Recognition of a thioredoxin domain-containing protein by a nanobody

The target, a thioredoxin domain-containing protein from Betaproteobacteria: MSRRQSLLWLAAGAAGLLSGCDRLSPGGQPATPSFKGIDITGADYARGFSLTDFNGQTRTLADFQGRVVMLYFGFVQCPDVCPTALTRAAAVMERLGPRAGDLQVVFVTVDPERDTPELLREYMAAFHPSFLALTGNAEQIAQTAKDFRAFYKKVPTGSSYTMDHTALSYLFDRQGRIRVALRHEQTADDYTADVLALLDAPVP

The starting binder, a nanobody (VHH): QVQLQESGGGLVQAGGSLRLSCAASGSISNVLLSTWYRQAPGKQREWVATMFRRGKLLYASSVEGRFTLSRDNAKNTVYLQMNSLKPEDTAVYYCNLIELEDSYWGQGTQVTVSS

Residues are numbered sequentially along each chain, not by an antibody scheme. All structures and binding outcomes here are predictions, with no measurements behind them.

The site comprises a target loop around Cys78, a helical surface bearing Pro83, Thr87 and the stretch from Glu118 to Phe127, and a strand and loop around Thr157. In the starting model, the nanobody's CDR loops meet the helices largely through nonpolar side chains. Its framework also takes part: Tyr37 hydrogen-bonds to the target backbone at Cys78 and Asp80, and Glu46 to target Ser159. Each variant is made from, and compared with, the best design so far, called the reference.

The mutation N30S, in CDR1, is predicted to be neutral. Neither asparagine nor the smaller serine holds a lasting contact with the target, so the exchange appears to leave recognition alone. The starting design remains the reference.

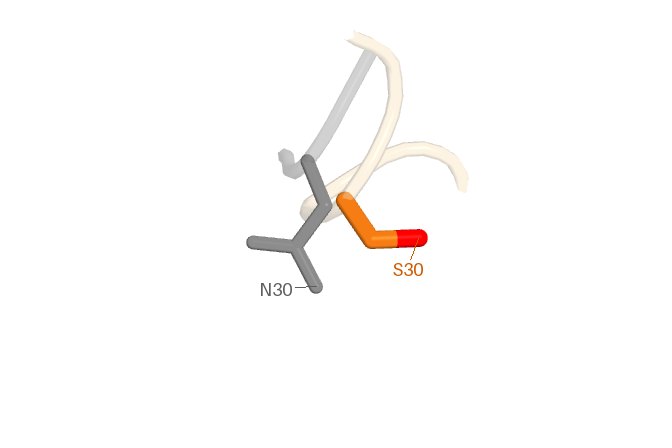
N30S, with the old side chain gray and the new one orange; target residues, blue in these close-ups, are too distant to appear here. Each close-up shows one of several predicted models, with close polar atoms joined by dashes; a bond that most other predictions lack is treated as absent in the text.

With R54K, in CDR2, predicted affinity is essentially unchanged. The arginine only grazes target Ala125, and lysine keeps the positive charge without finding a steady partner. There seems little to lose in this pose, and the mutation is not retained.

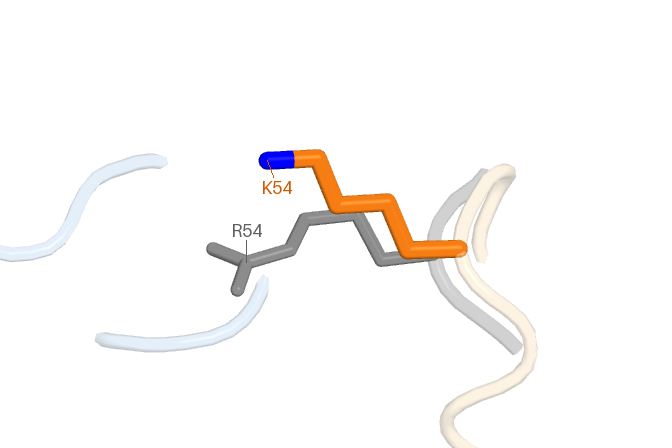
R54K, with the old binder laid onto the new pose and no target residue near enough to draw.

L32I, in CDR1, is also predicted to be neutral. Both isomers rest against target Thr87, suggesting that this contact tolerates either branching pattern. A hydrogen bond from binder Ser103 to target Asp80 disappears at no evident net cost. The reference stays.

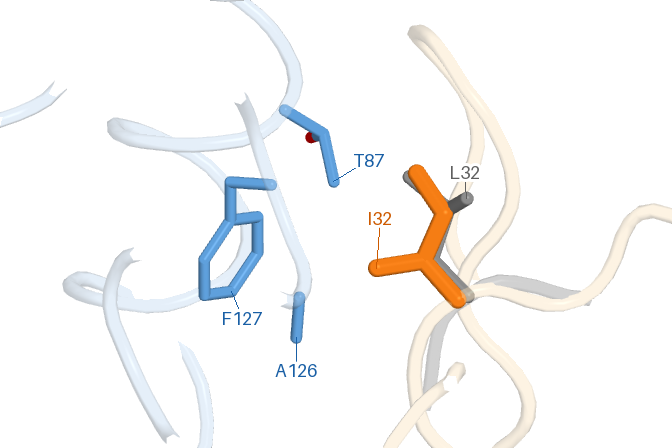
L32I beside target Thr87, Ala126 and Phe127.

The variant combining L33I in CDR1 with F52N in CDR2 is predicted to bind far worse. In the reference, Leu33 touches target Pro83 and Phe127, while Phe52 lies against target Glu122, Tyr123 and Ala126. Isoleucine moves a branch next to the backbone, and asparagine replaces a broad ring with a small polar amide. Either could spoil the nonpolar fit, but the variant cannot be placed reliably on the target, and the two effects are not separated.

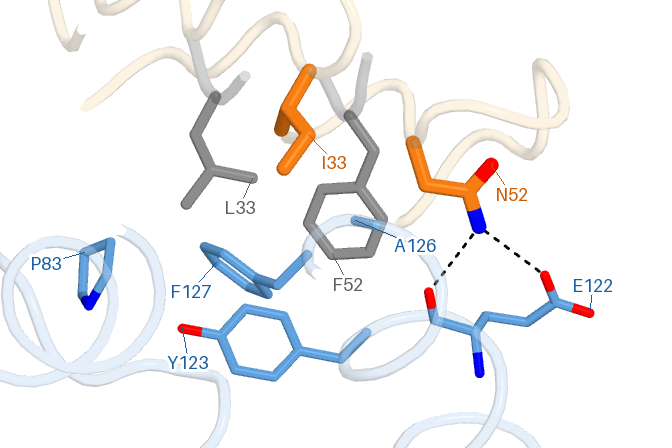
L33I and F52N among target Pro83, Glu122, Tyr123, Ala126 and Phe127.

Predicted affinity falls sharply with R53Y, in CDR2. Arg53 has no persistent target contact in the reference, and the tyrosine variant yields no trustworthy pose, so the contacts do not explain the loss. A residue without an obvious partner is not necessarily free to change.

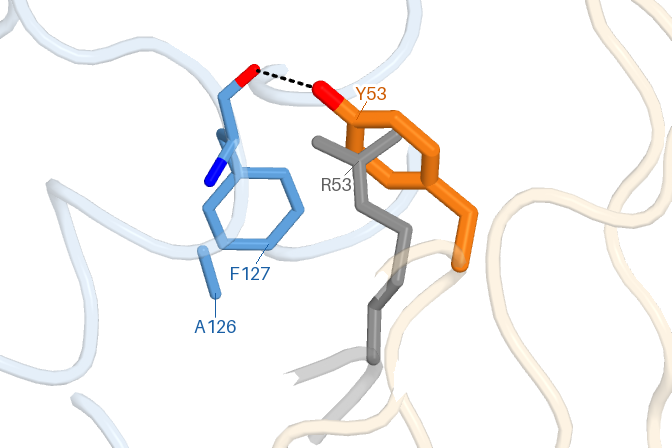
R53Y near target Ala126 and Phe127.

L58I, also in CDR2, is expected to leave affinity about the same. Isoleucine meets target Leu119 just as leucine does, presumably offering a similar amount of hydrocarbon surface. The starting design is still the reference.

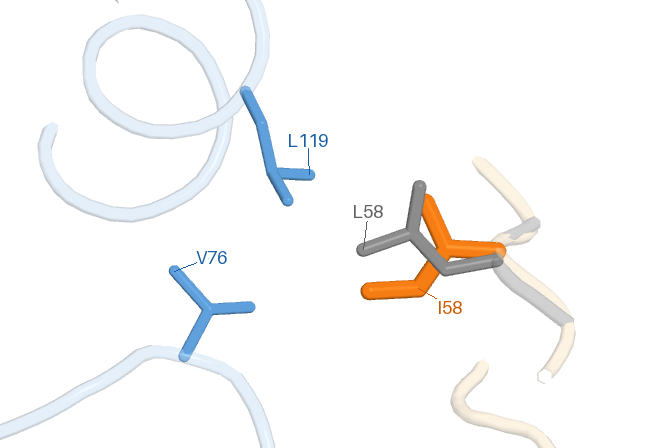
L58I with target Val76 and Leu119.

Together, the CDR1 mutations L32H and L33W are predicted to be strongly deleterious. The two leucines cover target Thr87, Pro83 and Phe127. Histidine brings polarity to this patch and tryptophan much more bulk, so a poor fit is plausible, although the variant's binding geometry is too uncertain to show one.

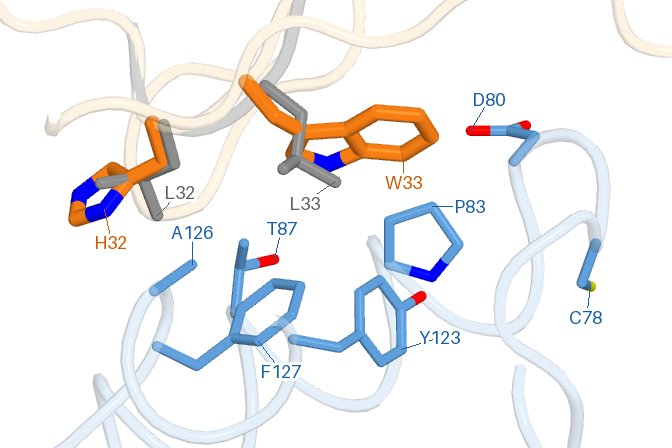
L32H and L33W laid onto the earlier design's pose, with target residues including Pro83, Thr87 and Phe127.

R54W is expected to reduce affinity. The binder trades arginine's glancing touch on target Ala125 for an indole ring set against target Ala126. That contact does not account for the decline, but it shows that added packing need not improve a prediction.

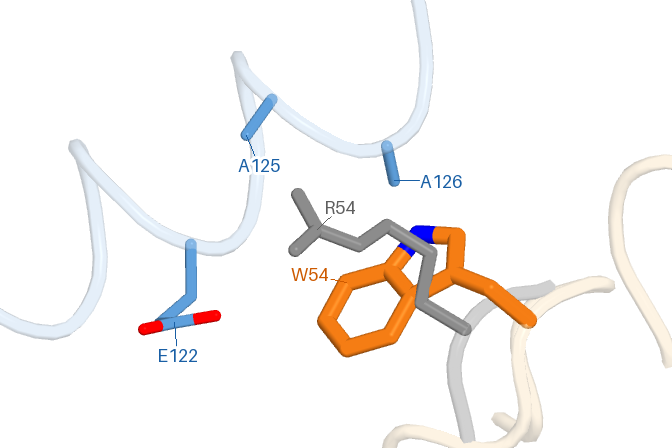
R54W beside target Glu122, Ala125 and Ala126.

Pairing L33F with R53V gives a variant predicted to bind worse. Phenylalanine enlarges the side chain facing target Pro83 and Phe127, while valine removes an arginine that has no stable partner but is already sensitive to replacement. No dependable pose emerges, and either mutation could be responsible.

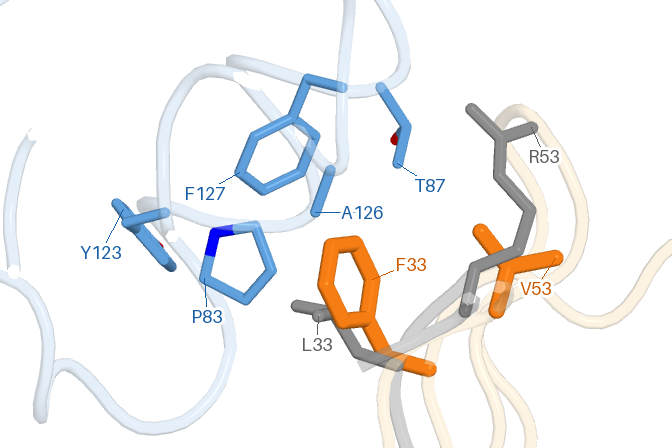
L33F and R53V with target Pro83, Thr87, Tyr123, Ala126 and Phe127.

With I98L and E99Y, both in CDR3, predicted affinity rises greatly. Leu98 keeps the contacts of isoleucine with target Pro83 and Thr87 and also reaches Phe127. Tyr99, like the glutamate before it, only brushes target Thr87, though the exchange removes a negative charge. The pose shifts as well: binder Leu32 moves from target Thr87 to Phe127, Leu33 gains target Tyr123, and Phe52 gains target Val76, while framework contacts with target Val155 and Gly158 lapse. Fuller burial of the target's aromatic rings may explain the gain, which cannot be assigned to either mutation alone. This variant becomes the reference.

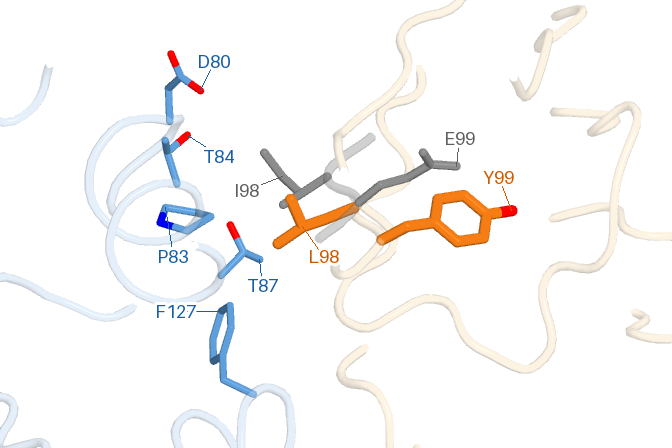
I98L and E99Y with target Asp80, Pro83, Thr84, Thr87 and Phe127.

The CDR2 pair R53V and R54N is predicted to be highly deleterious. In the new reference, both arginines are engaged: Arg53 lies against target Ala126 and hydrogen-bonds to its backbone, and Arg54 forms a salt bridge with target Glu122 while touching Ala125. Shorter, uncharged side chains probably cannot reproduce this arrangement, although the variant has no reliable pose to confirm it.

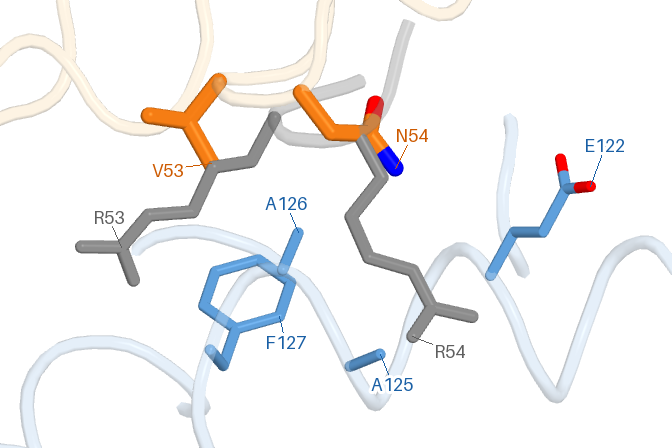
R53V and R54N near target Glu122, Ala125, Ala126 and Phe127.

R53K alone is predicted to bind worse. Lysine keeps the charge but loses both the packing and the backbone hydrogen bond at target Ala126. Binder Leu32, Leu33 and Phe52 also give up nonpolar contacts, while Glu46 picks up target Thr157. Positive charge thus seems insufficient at position 53, where the reach and hydrogen-bonding geometry of arginine may matter.

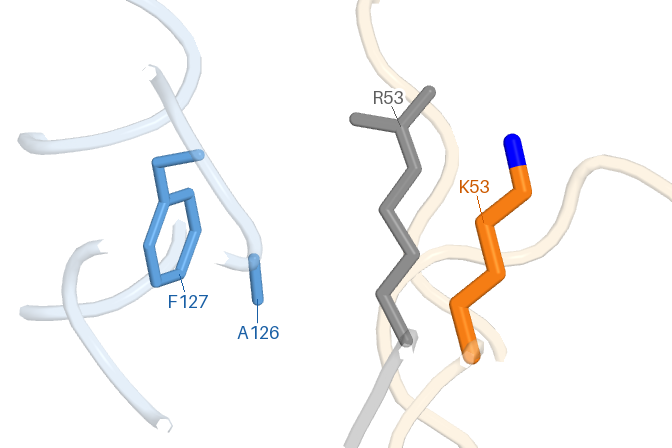
R53K beside target Ala126 and Phe127.

Predicted affinity falls when L33F is combined with R54K. Phe33 keeps target Tyr123 and Phe127 but exchanges Pro83 for Ala126. Lys54 does not maintain the salt bridge to target Glu122, and binder Arg53 loses its hydrogen bond to the target backbone. The earlier neutral result for R54K comes from a pose without that bridge, so the same mutation may cost more here, though the larger ring could equally be at fault.

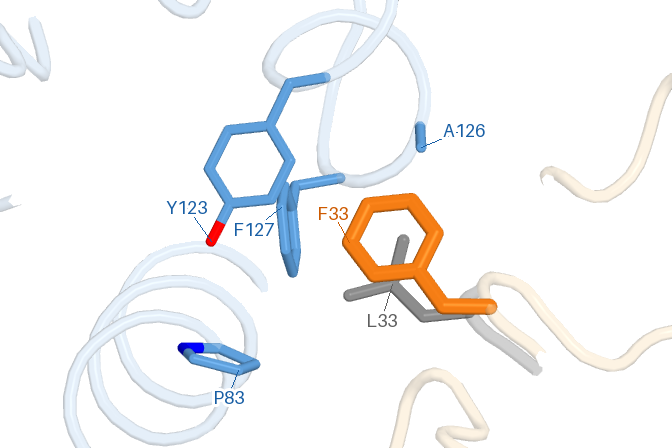
L33F among target Pro83, Tyr123, Ala126 and Phe127.

L58F is predicted to be beneficial. Where leucine meets only target Leu119, phenylalanine spans Glu118, Leu119 and Glu122. Given the neutral result for isoleucine, the likely advantage is a broader surface that can lie along the helix, including the methylene groups of its glutamates. Elsewhere, binder Arg38 gains a hydrogen bond to target Ser159, Tyr37 switches its backbone partner from target Pro79 to Cys78, and Leu33 and Phe52 lose touch with target Pro83 and Val76, respectively. The mutation joins the reference.

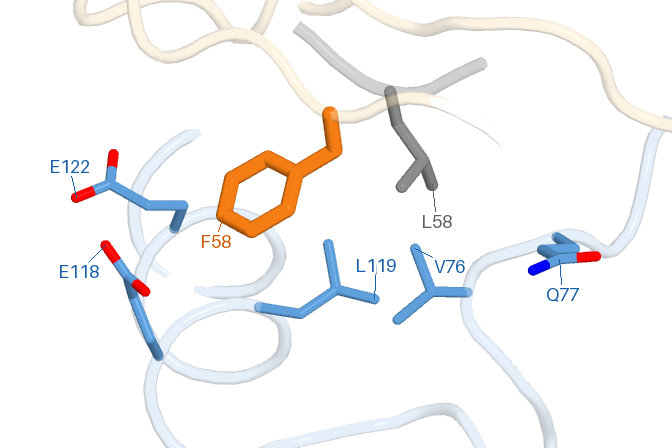
L58F with target Val76, Gln77, Glu118, Leu119 and Glu122.

L33M in CDR1, together with L57I in CDR2, is expected to enhance affinity. Met33 keeps target Tyr123 and recovers Pro83 while giving up Phe127. Its flexible, unbranched chain may settle between these rings more readily than a branched or aromatic one. Binder residue 57 has no steady target contact before or after, but an indirect contribution cannot be excluded. Both mutations are carried forward.

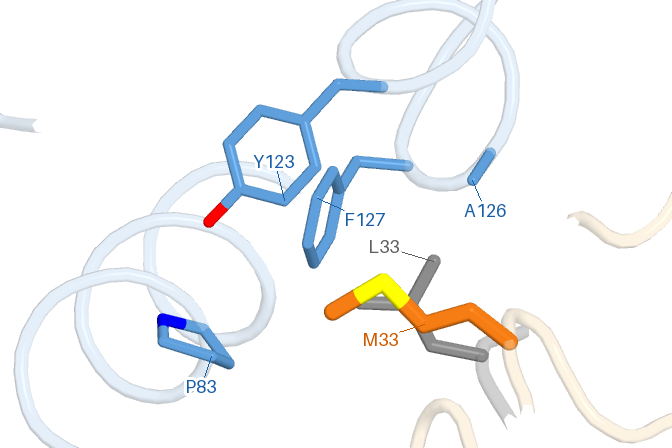
L33M among target Pro83, Tyr123, Ala126 and Phe127.

A variant carrying L32K and F58E is predicted to bind much worse. Lys32 abandons leucine's contact with target Phe127 for Ala126, where it hydrogen-bonds to the backbone. Glu58 retains only target Leu119 and brings a negative charge near target Glu118 and Glu122. Binder Leu98 also parts from target Pro83 and Thr87. Lost nonpolar contact and charge repulsion probably outweigh the new hydrogen bond, though the share of each mutation is unknown.

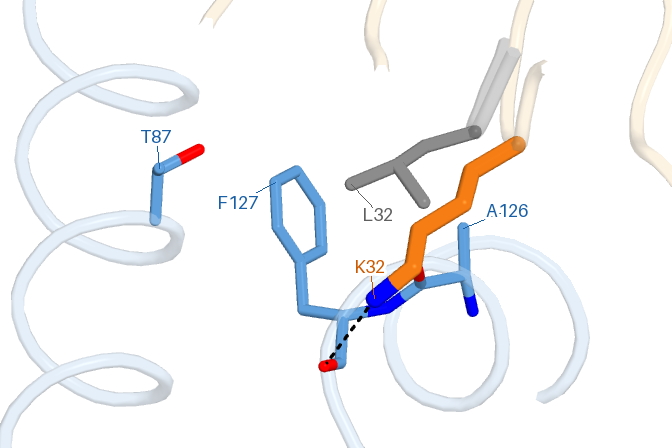
L32K near target Thr87, Ala126 and Phe127.

L32F with R54S is expected to reduce affinity severely. Phe32 keeps target Phe127 and adds Thr87. Ser54 still hydrogen-bonds to target Glu122, but the salt bridge and the contact with Ala125 are gone, as is a hydrogen bond from binder Glu46 to target Thr157. Loss of the charge pair is a plausible cause, although crowding by the new ring remains possible. The reference is unchanged.

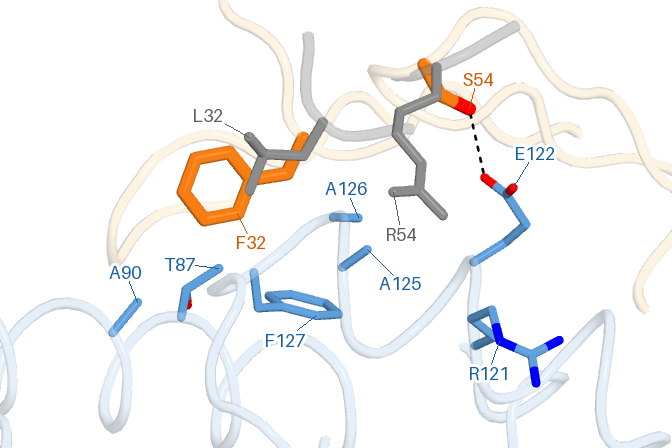
L32F and R54S with target residues including Thr87, Glu122, Ala125 and Phe127.

The best design overall carries L33M, L57I, L58F, I98L and E99Y. It has a confidently modelled interface and is predicted to bind far better than the starting nanobody.

Its sequence: QVQLQESGGGLVQAGGSLRLSCAASGSISNVLMSTWYRQAPGKQREWVATMFRRGKIFYASSVEGRFTLSRDNAKNTVYLQMNSLKPEDTAVYYCNLLYLEDSYWGQGTQVTVSS

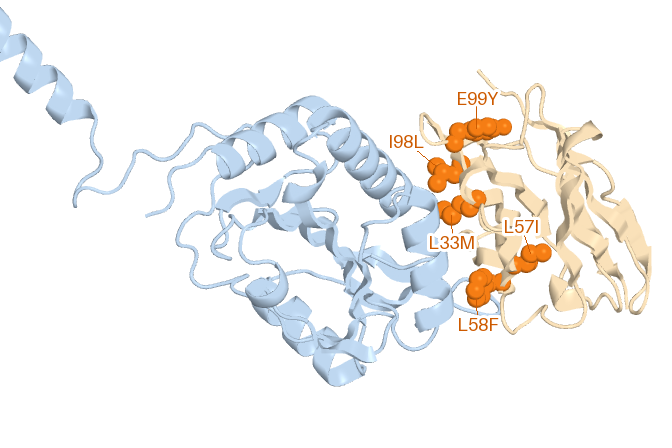
The final complex, with the target pale blue, the binder pale orange and the side chains that differ from the start as orange spheres.

Against this target, the predictions favor nonpolar side chains of moderate size over the patch formed by Pro83, Thr87, Tyr123 and Phe127: leucine at binder positions 32 and 98 and methionine at 33. Leu98 is supported only in combination with Tyr99, and Met33 with Ile57. Along the helix bearing target Leu119 and Glu122, they favor phenylalanine at binder position 58, alongside the retained Phe52 and an Arg54 that pairs with Glu122. Arginine is also preferred at 53, even though it is not among the steady contacts of the final model. Framework residues, including Tyr37, Arg38, Glu46 and Trp47, hold the target loops around Cys78 and Ser159, but no variant tests their replacement.

The predictions disfavor replacing binder Arg53, even with lysine, and placing tryptophan at 54. On the weaker evidence of paired mutations, they also disfavor aromatic or beta-branched residues at 33, charged or aromatic ones at 32, small polar ones at 52 or 54, and an acidic side chain at 58, next to the target's own glutamates.